User: The target is an acyl carrier protein from Algoriphagus.

Target sequence: MDDTVQTTKEKILETIIGILKKQKRFKDFEITGKTHLDRDLKMNAVEIAKFARGMEVSFGIQITSNTMVFLRDMESLVFYIDTQIFKKITQV

Starting nanobody, numbered sequentially: DVQLVESGGGLVQPGGSLRLSCAASGDTSGILVMGWYRQAPGKQRELVATISWSGNIKYADSVKGRFTISRDNAKNTVYLQMNSLRPEDTAVYYCNAVSLTGPPLLYDYWGQGTLVTVSS

Reply: All structures and binding effects here are computed estimates that only experiments could confirm.

User: What does T28I/L32W/L105R do? In the binder's CDR1, Thr28 has no steady contact and Leu32 rests on target Ile12 and Ile85. In CDR3, Leu105 lies against target Ser58 and Phe59.

Reply: The variant scores far below the starting design, which stays. The model cannot place it reliably on the target. A bulky tryptophan or charged arginine may suit these largely nonpolar spots poorly, but no single substitution can be blamed.

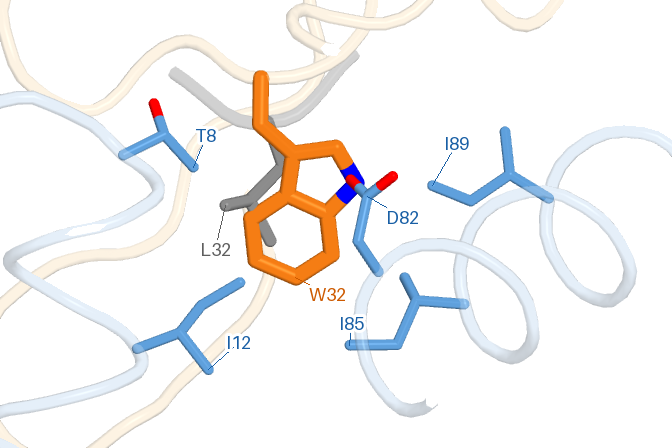
L32W near target Ile12 and Ile85, with the old side chain gray, the new one orange and target residues blue. These views use one predicted model apiece and draw its polar contacts as dashes; the text goes by what most predictions agree on, which may be fewer bonds.

User: And L32Y/L100F? Leu32 meets target Ile12 and Ile85, and CDR3's Leu100 meets target Lys11 and Ile12.

Reply: It comes out behind the start in the prediction. Phe100 keeps the same partners, while Tyr32 leaves target Ile12 and hydrogen-bonds to target Asp82. Binder Trp53 loses target Val5 and Thr8, so a ring at 32 may crowd its neighbors.

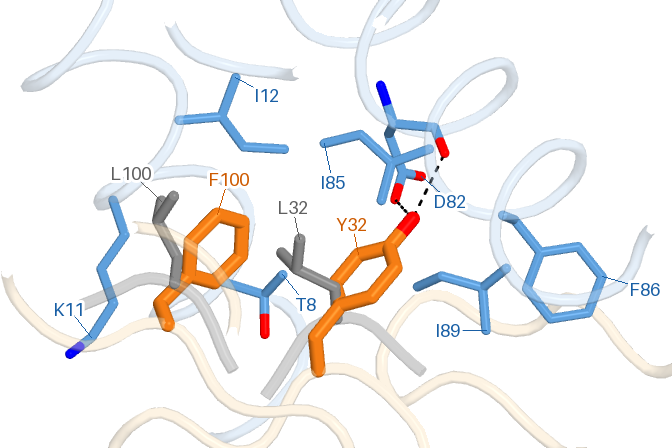
L32Y/L100F among target Lys11, Ile12, Asp82 and Ile85.

User: How about N56L/P103G? Asn56 in CDR2 touches target Phe86, and Pro103 in CDR3 has no lasting contact.

Reply: This is a better predicted binder and becomes the best design so far. Leu56 still meets target Phe86, and Gly103 grazes target Thr15. Leucine plausibly suits the aromatic ring, and glycine may let the loop relax, though their contributions cannot be separated.

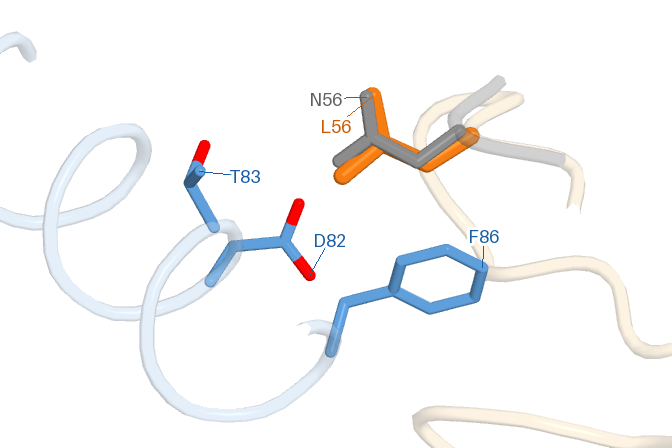
N56L beside target Asp82, Thr83 and Phe86.

User: What about L32V/W53F/P104G? Leu32 contacts the two target isoleucines, and CDR3's Pro104 touches target Ser58. CDR2's Trp53 spans target Val5, Thr8, Lys9, Ile12, Val78, Phe79 and Asp82, also hydrogen-bonding to the last.

Reply: By the score it is far inferior to the best design so far. Phe53 loses that bond along with target Val5, Val78 and Phe79, Val32 reaches only target Thr8, and Gly104 makes faint contacts. In this combination, the smaller side chains may leave the interface underfilled.

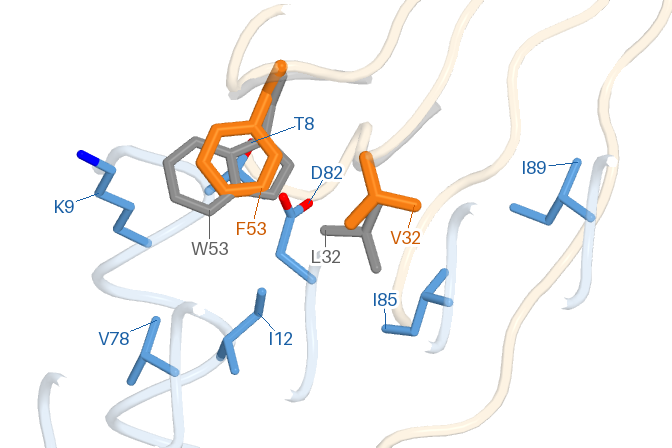
W53F and L32V near target Thr8, Ile12, Asp82 and Ile85.

User: And S52N/I57F in CDR2? Ser52 lies against target Phe86, which binder Ile57 only brushes.

Reply: The model rates it less likely to bind. Asn52 adds a hydrogen bond to target Asp82, and Phe57 remains peripheral. CDR1 gains backbone bonds, but binder Trp53 loses target Thr8 and Lys9, and Leu32 loses target Ile12. The lost packing may outweigh the new bonds.

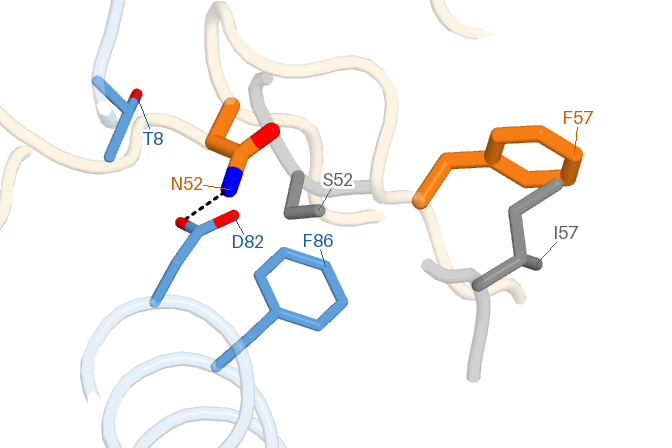
S52N/I57F with target Thr8, Asp82 and Phe86.

User: What happens with G30S/P104G? CDR1's Gly30 skims target Lys11, and Pro104 sits against target Ser58.

Reply: The pair scores above the best design so far and is carried forward. Ser30 still only skims that lysine, but Gly104 forms a backbone hydrogen bond to target Ser58. Unlike proline, glycine has a backbone NH and bends freely, which may help, although both substitutions came together.

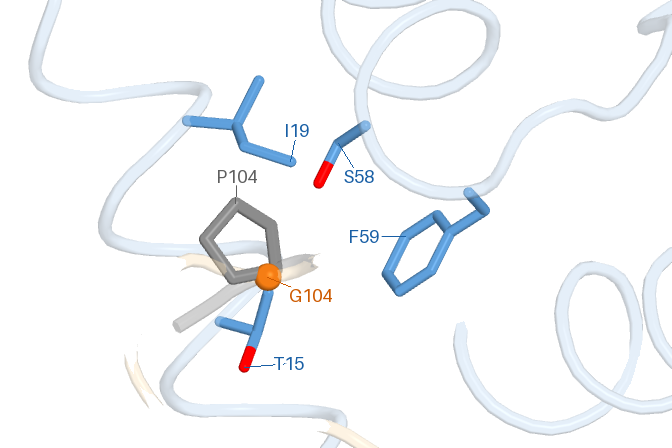
P104G near target Ser58 and Phe59.

User: How does W53Y/G104Q fare? Trp53 has its broad patch and its bond to target Asp82, and Gly104 bonds to target Ser58.

Reply: It falls far behind in the prediction. Both hydrogen bonds disappear, and Tyr53 no longer reaches target Val78 or Phe79. Tyrosine may fit that hydrophobic patch less well, and glutamine may disfavor the loop shape that glycine allows.

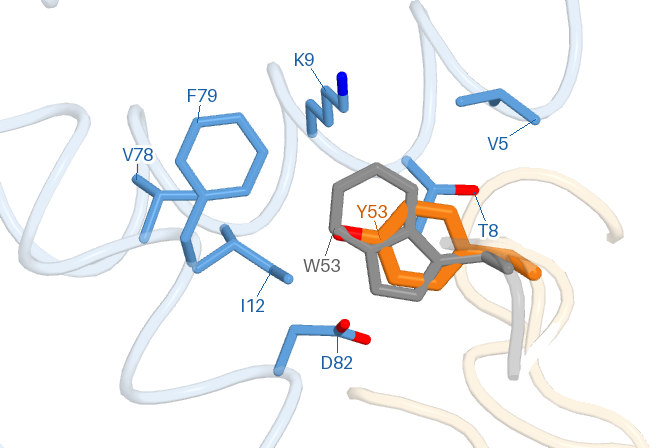
W53Y among target Ile12, Val78, Phe79 and Asp82.

User: And W53F/S54L? Trp53 and its CDR2 neighbor Ser54 both touch target Phe79 and hydrogen-bond to target Asp82.

Reply: This is a much poorer predicted binder. Phe53 loses target Val78 and Phe79, while Leu54 lies against target Phe79 and Asp82. Neither new side chain can donate a hydrogen bond, so the carboxylate is probably left short of partners.

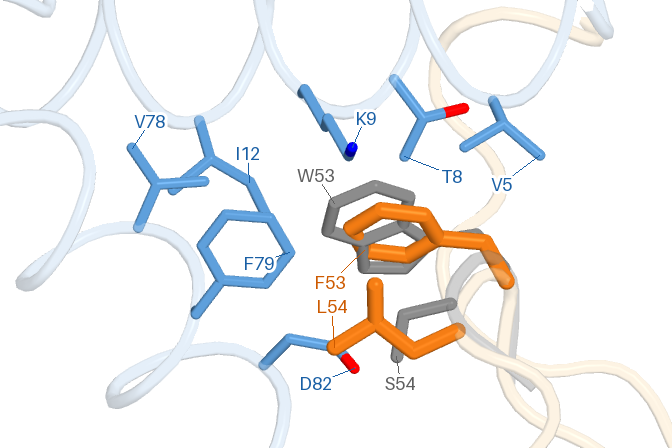
W53F/S54L around target Val78, Phe79 and Asp82.

User: What about L56N/G103P? Leu56 rests on target Phe86, and Gly103 lightly touches target Ser58.

Reply: It scores far below the best design so far, and no dependable bound structure emerges. The result supports keeping the earlier pair of substitutions that it reverses, without showing which matters more.

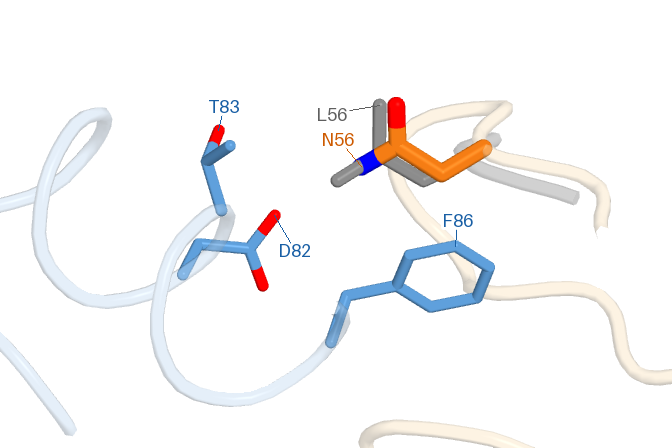
L56N near target Asp82, Thr83 and Phe86.

User: And W53F/L106Y? Trp53 holds its patch around target Ile12 and Asp82, and CDR3's Leu106 contacts target Phe59.

Reply: The variant is far less likely to bind, by the model. Tyr106 bonds to the backbone of target Phe59 and reaches target Ile85 and Lys88. However, Phe53 covers less than tryptophan and lacks its hydrogen bond, while binder Leu32 loses target Ile12. Those losses may outweigh the tyrosine's gains.

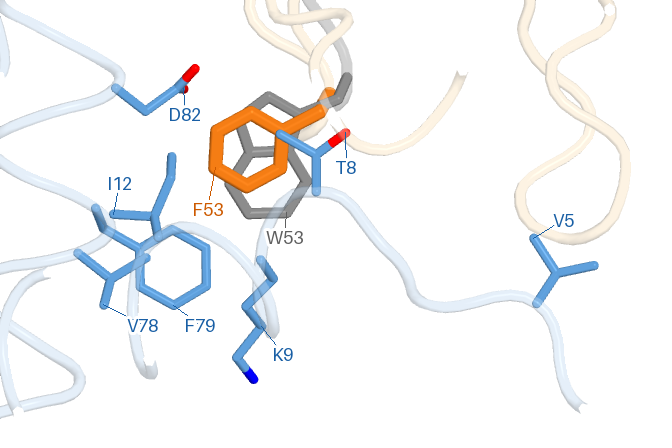
W53F among target Thr8, Lys9, Ile12 and Asp82.

User: What does S30M/L100R do? Ser30 grazes target Lys11, and Leu100 sits on target Ile12 and Phe59.

Reply: It is inferior by the score. Met30 lies along target Lys11, and Arg100 hydrogen-bonds to target Ser58 but leaves target Ile12. Binder Asp27 and Ser29 lose their salt bridge and hydrogen bond to target Lys11. A positive charge may be unwelcome near that lysine, though methionine could also be responsible.

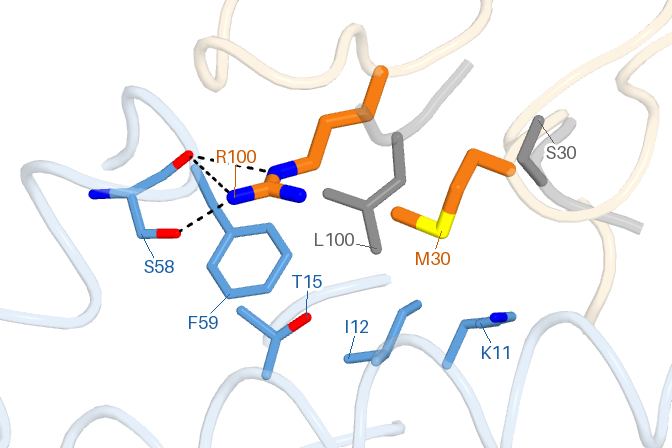
L100R and S30M near target Lys11, Ile12, Ser58 and Phe59.

User: How about I57R/L105M? Binder Ile57 just brushes target Phe86, and Leu105 touches target Ser58.

Reply: It scores about level with the best design so far, which stays. Arg57 and Met105 only graze those same residues, suggesting that both positions lie at the tolerant rim of the interface.

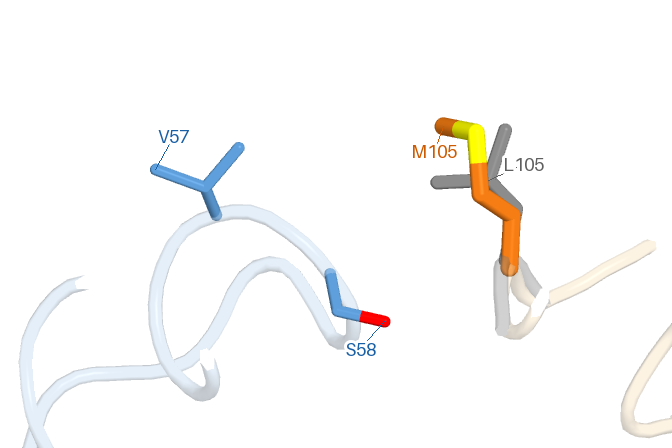
L105M beside target Val57 and Ser58.

User: And L32V/W53F/L106Y? Leu32 contacts target Ile12 and Ile85, Trp53 has its broad patch and bond to target Asp82, and Leu106 meets target Phe59.

Reply: This one comes out ahead in the prediction and becomes the best design so far. Val32 keeps target Ile85, and Phe53 contacts target Thr8, Lys9, Ile12, Val78 and Asp82. Tyr106 bonds to the backbone of target Phe59 and packs against that residue and target Ile85, Lys88 and Ile89.

Only L32V separates this variant from W53F/L106Y, so valine makes the difference in this setting, perhaps by leaving both rings room to settle. It does not rescue L32V/W53F/P104G, which lacks Ser30 and Tyr106, so these substitutions appear to depend on one another.

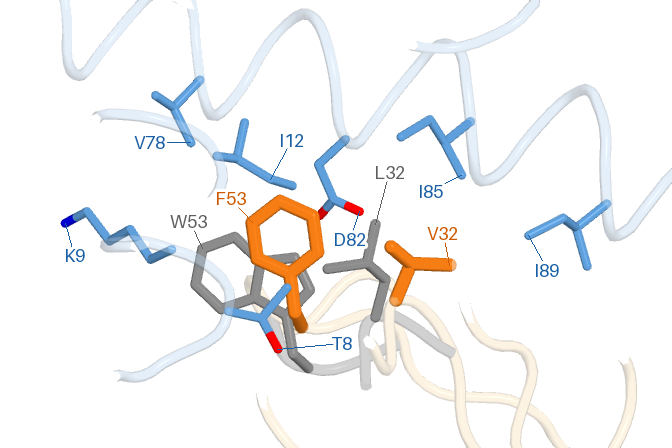
W53F and L32V among target Ile12, Val78, Asp82 and Ile85.

User: What about L56N/G104P/Y106L? Leu56 now touches target Phe79, Asp82, Thr83 and Phe86. Gly104 pairs with the backbone of target Val57 and Ser58, and Tyr106 spans target Phe59, Ile85, Lys88 and Ile89.

Reply: It is far inferior by the score, and the model finds no convincing way to dock it. Proline cannot donate a backbone hydrogen bond and leucine lacks tyrosine's hydroxyl, so CDR3 may lose its hold, though L56N could contribute too.

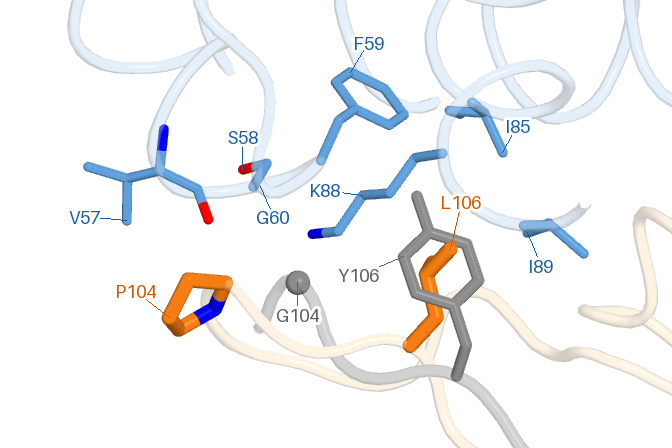
Y106L and G104P near target Val57, Ser58, Phe59 and Ile85.

User: And F53Y/L56Y? Phe53 reaches from target Thr8 and Ile12 to Val78, and Leu56 covers target Phe79, Asp82, Thr83 and Phe86.

Reply: The result is a far poorer predicted binder. Tyr53 loses target Val78, and Tyr56 hydrogen-bonds to target Thr83 but leaves target Phe79 and Asp82. Binder Ser54 also loses its backbone bond to that aspartate, so the larger side chains may push CDR2 out of place.

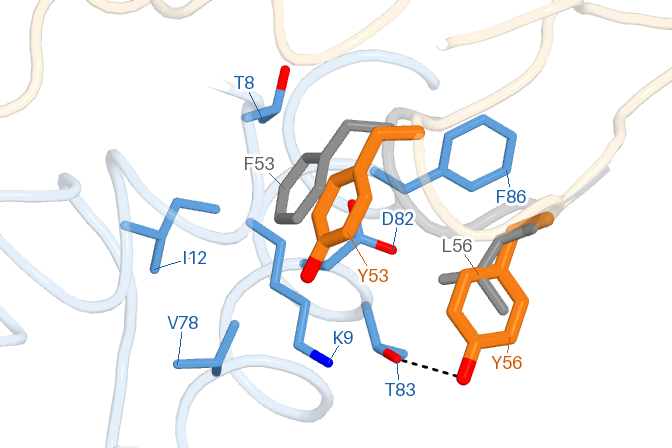
F53Y/L56Y around target Val78, Asp82, Thr83 and Phe86.

User: How does S29T/G103L do? CDR1's Ser29 touches target Gln6 and Lys11 and makes a backbone bond to target Thr8. Gly103 skims target Val57 and Ser58.

Reply: It is about as likely to bind, by the model, and is not kept. Thr29 preserves serine's contacts and adds target Thr7, while Leu103 bonds backbone to backbone with target Ser58. These bonds use the binder's main chain, which may explain the tolerance.

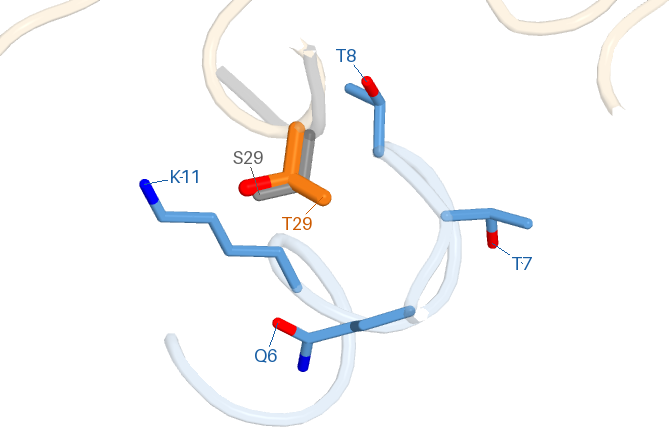
S29T beside target Gln6, Thr7, Thr8 and Lys11.

User: What about F53G/G102F? Phe53 sits among target Thr8, Lys9, Ile12, Val78 and Asp82, and CDR3's Gly102 brushes target Ser58.

Reply: It lands far behind in the prediction. Gly53 hardly reaches target Thr8, Phe102 finds no stable partner, and the binder shifts, losing CDR1 bonds to target Thr8 and Lys11. Removing the ring at 53 probably takes away a central anchor.

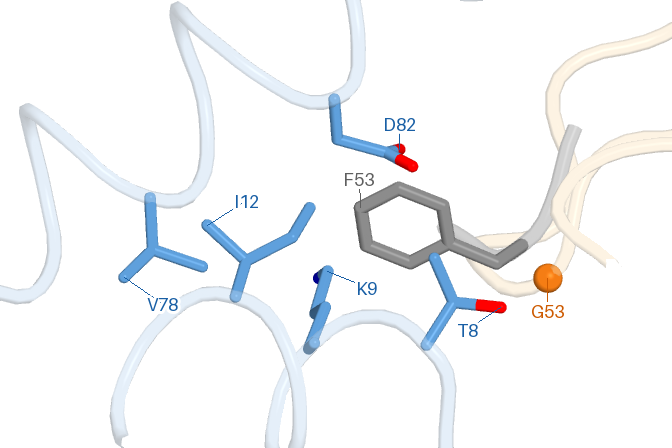
F53G near target Thr8, Ile12, Val78 and Asp82.

User: And S30T/L56A? Ser30 now hydrogen-bonds to target Lys11, and Leu56 lies across target Phe79, Asp82, Thr83 and Phe86.

Reply: The pair scores below the best design so far. Thr30 makes no steady contact, Ala56 keeps only target Phe86, and binder Ser54 loses its backbone bond to target Asp82. Alanine may be too short to brace CDR2, and the lost lysine bond could matter too.

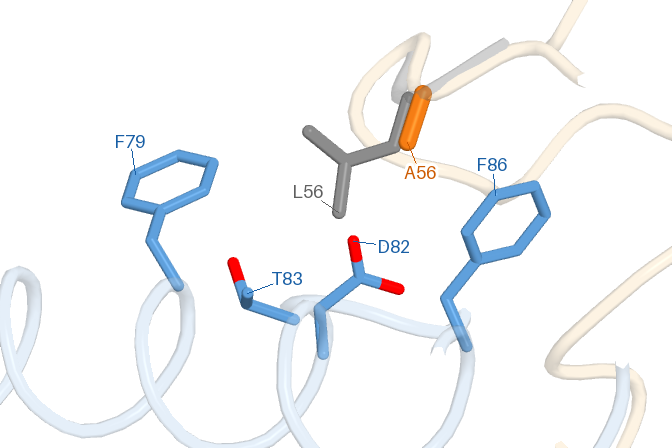
L56A with target Phe79, Asp82, Thr83 and Phe86.

User: What does S54T/L56N/T101G do? Ser54 touches target Phe79 and bonds to target Asp82 through side chain and backbone. Leu56 covers its patch beside target Phe86, and CDR3's Thr101 has no regular contact.

Reply: The prediction is essentially a tie, so the best design so far stays. Thr54 preserves serine's bonds, and Gly101 makes no steady contact. Asn56 keeps target Phe86 and hydrogen-bonds to target Asp82 and Thr83, possibly offsetting the lost packing. Asparagine is therefore tolerated here, despite the earlier variants carrying L56N.

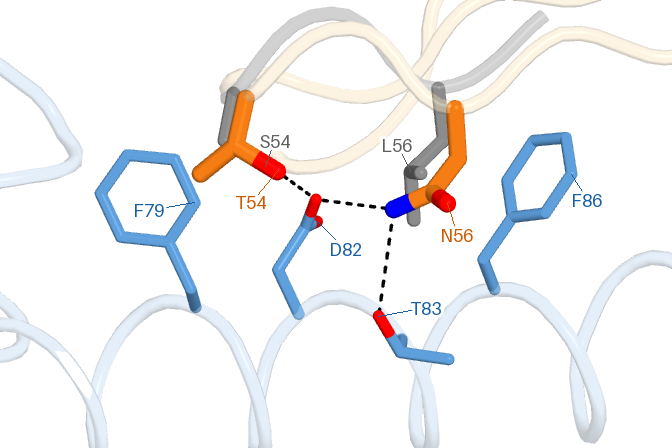
L56N and S54T among target Phe79, Asp82, Thr83 and Phe86.

User: Which design is best overall, and what does this target want?

Reply: The best carries G30S/L32V/W53F/N56L/P103G/P104G/L106Y. It is a far better predicted binder than the start, with a confidently modelled interface.

Final sequence: DVQLVESGGGLVQPGGSLRLSCAASGDTSSIVVMGWYRQAPGKQRELVATISFSGLIKYADSVKGRFTISRDNAKNTVYLQMNSLRPEDTAVYYCNAVSLTGGGLYYDYWGQGTLVTVSS

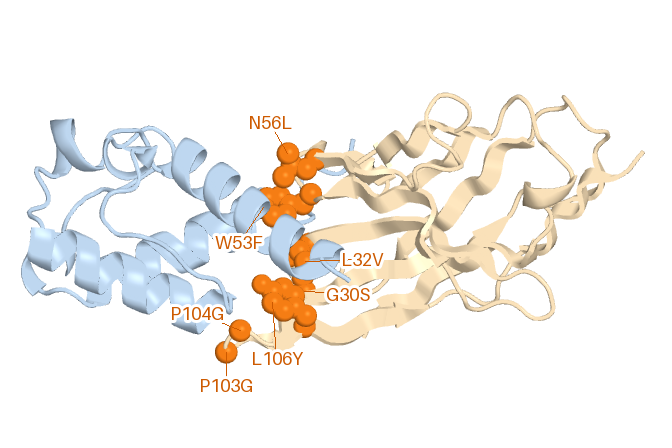
The final complex, with the target pale blue, the binder pale orange and side chains that differ from the start as orange spheres.

The predictions favor a hydrophobic ring at binder position 53, against target Thr8, Lys9, Ile12 and Val78. Tryptophan serves with Leu32, while phenylalanine comes out ahead only alongside Val32 and Tyr106. Target Asp82 appears to want small hydrogen-bond donors: serine at binder 52, and serine or threonine at 54. Leucine at 56 covers target Phe86, with asparagine a match in one setting, and binder Val33, Thr50, Lys58 and Val98 extend the contact over target Phe86, Ile89 and Thr90.

In CDR1, the model favors backbone bonds to target Thr8 and a serine at 30 for target Lys11. In CDR3, it favors Leu100 on target Phe59, Gly104 pairing with the backbone of target Val57 and Ser58, and Tyr106 bridging target Phe59 and the helix bearing Ile85 and Ile89.

The poorer variants suggest avoiding large rings at binder 32, tyrosine or glycine at 53, leucine at 54, alanine or tyrosine at 56, arginine or phenylalanine at 100, and proline or glutamine at 104. Each was changed alongside other residues, so these cautions remain inferences.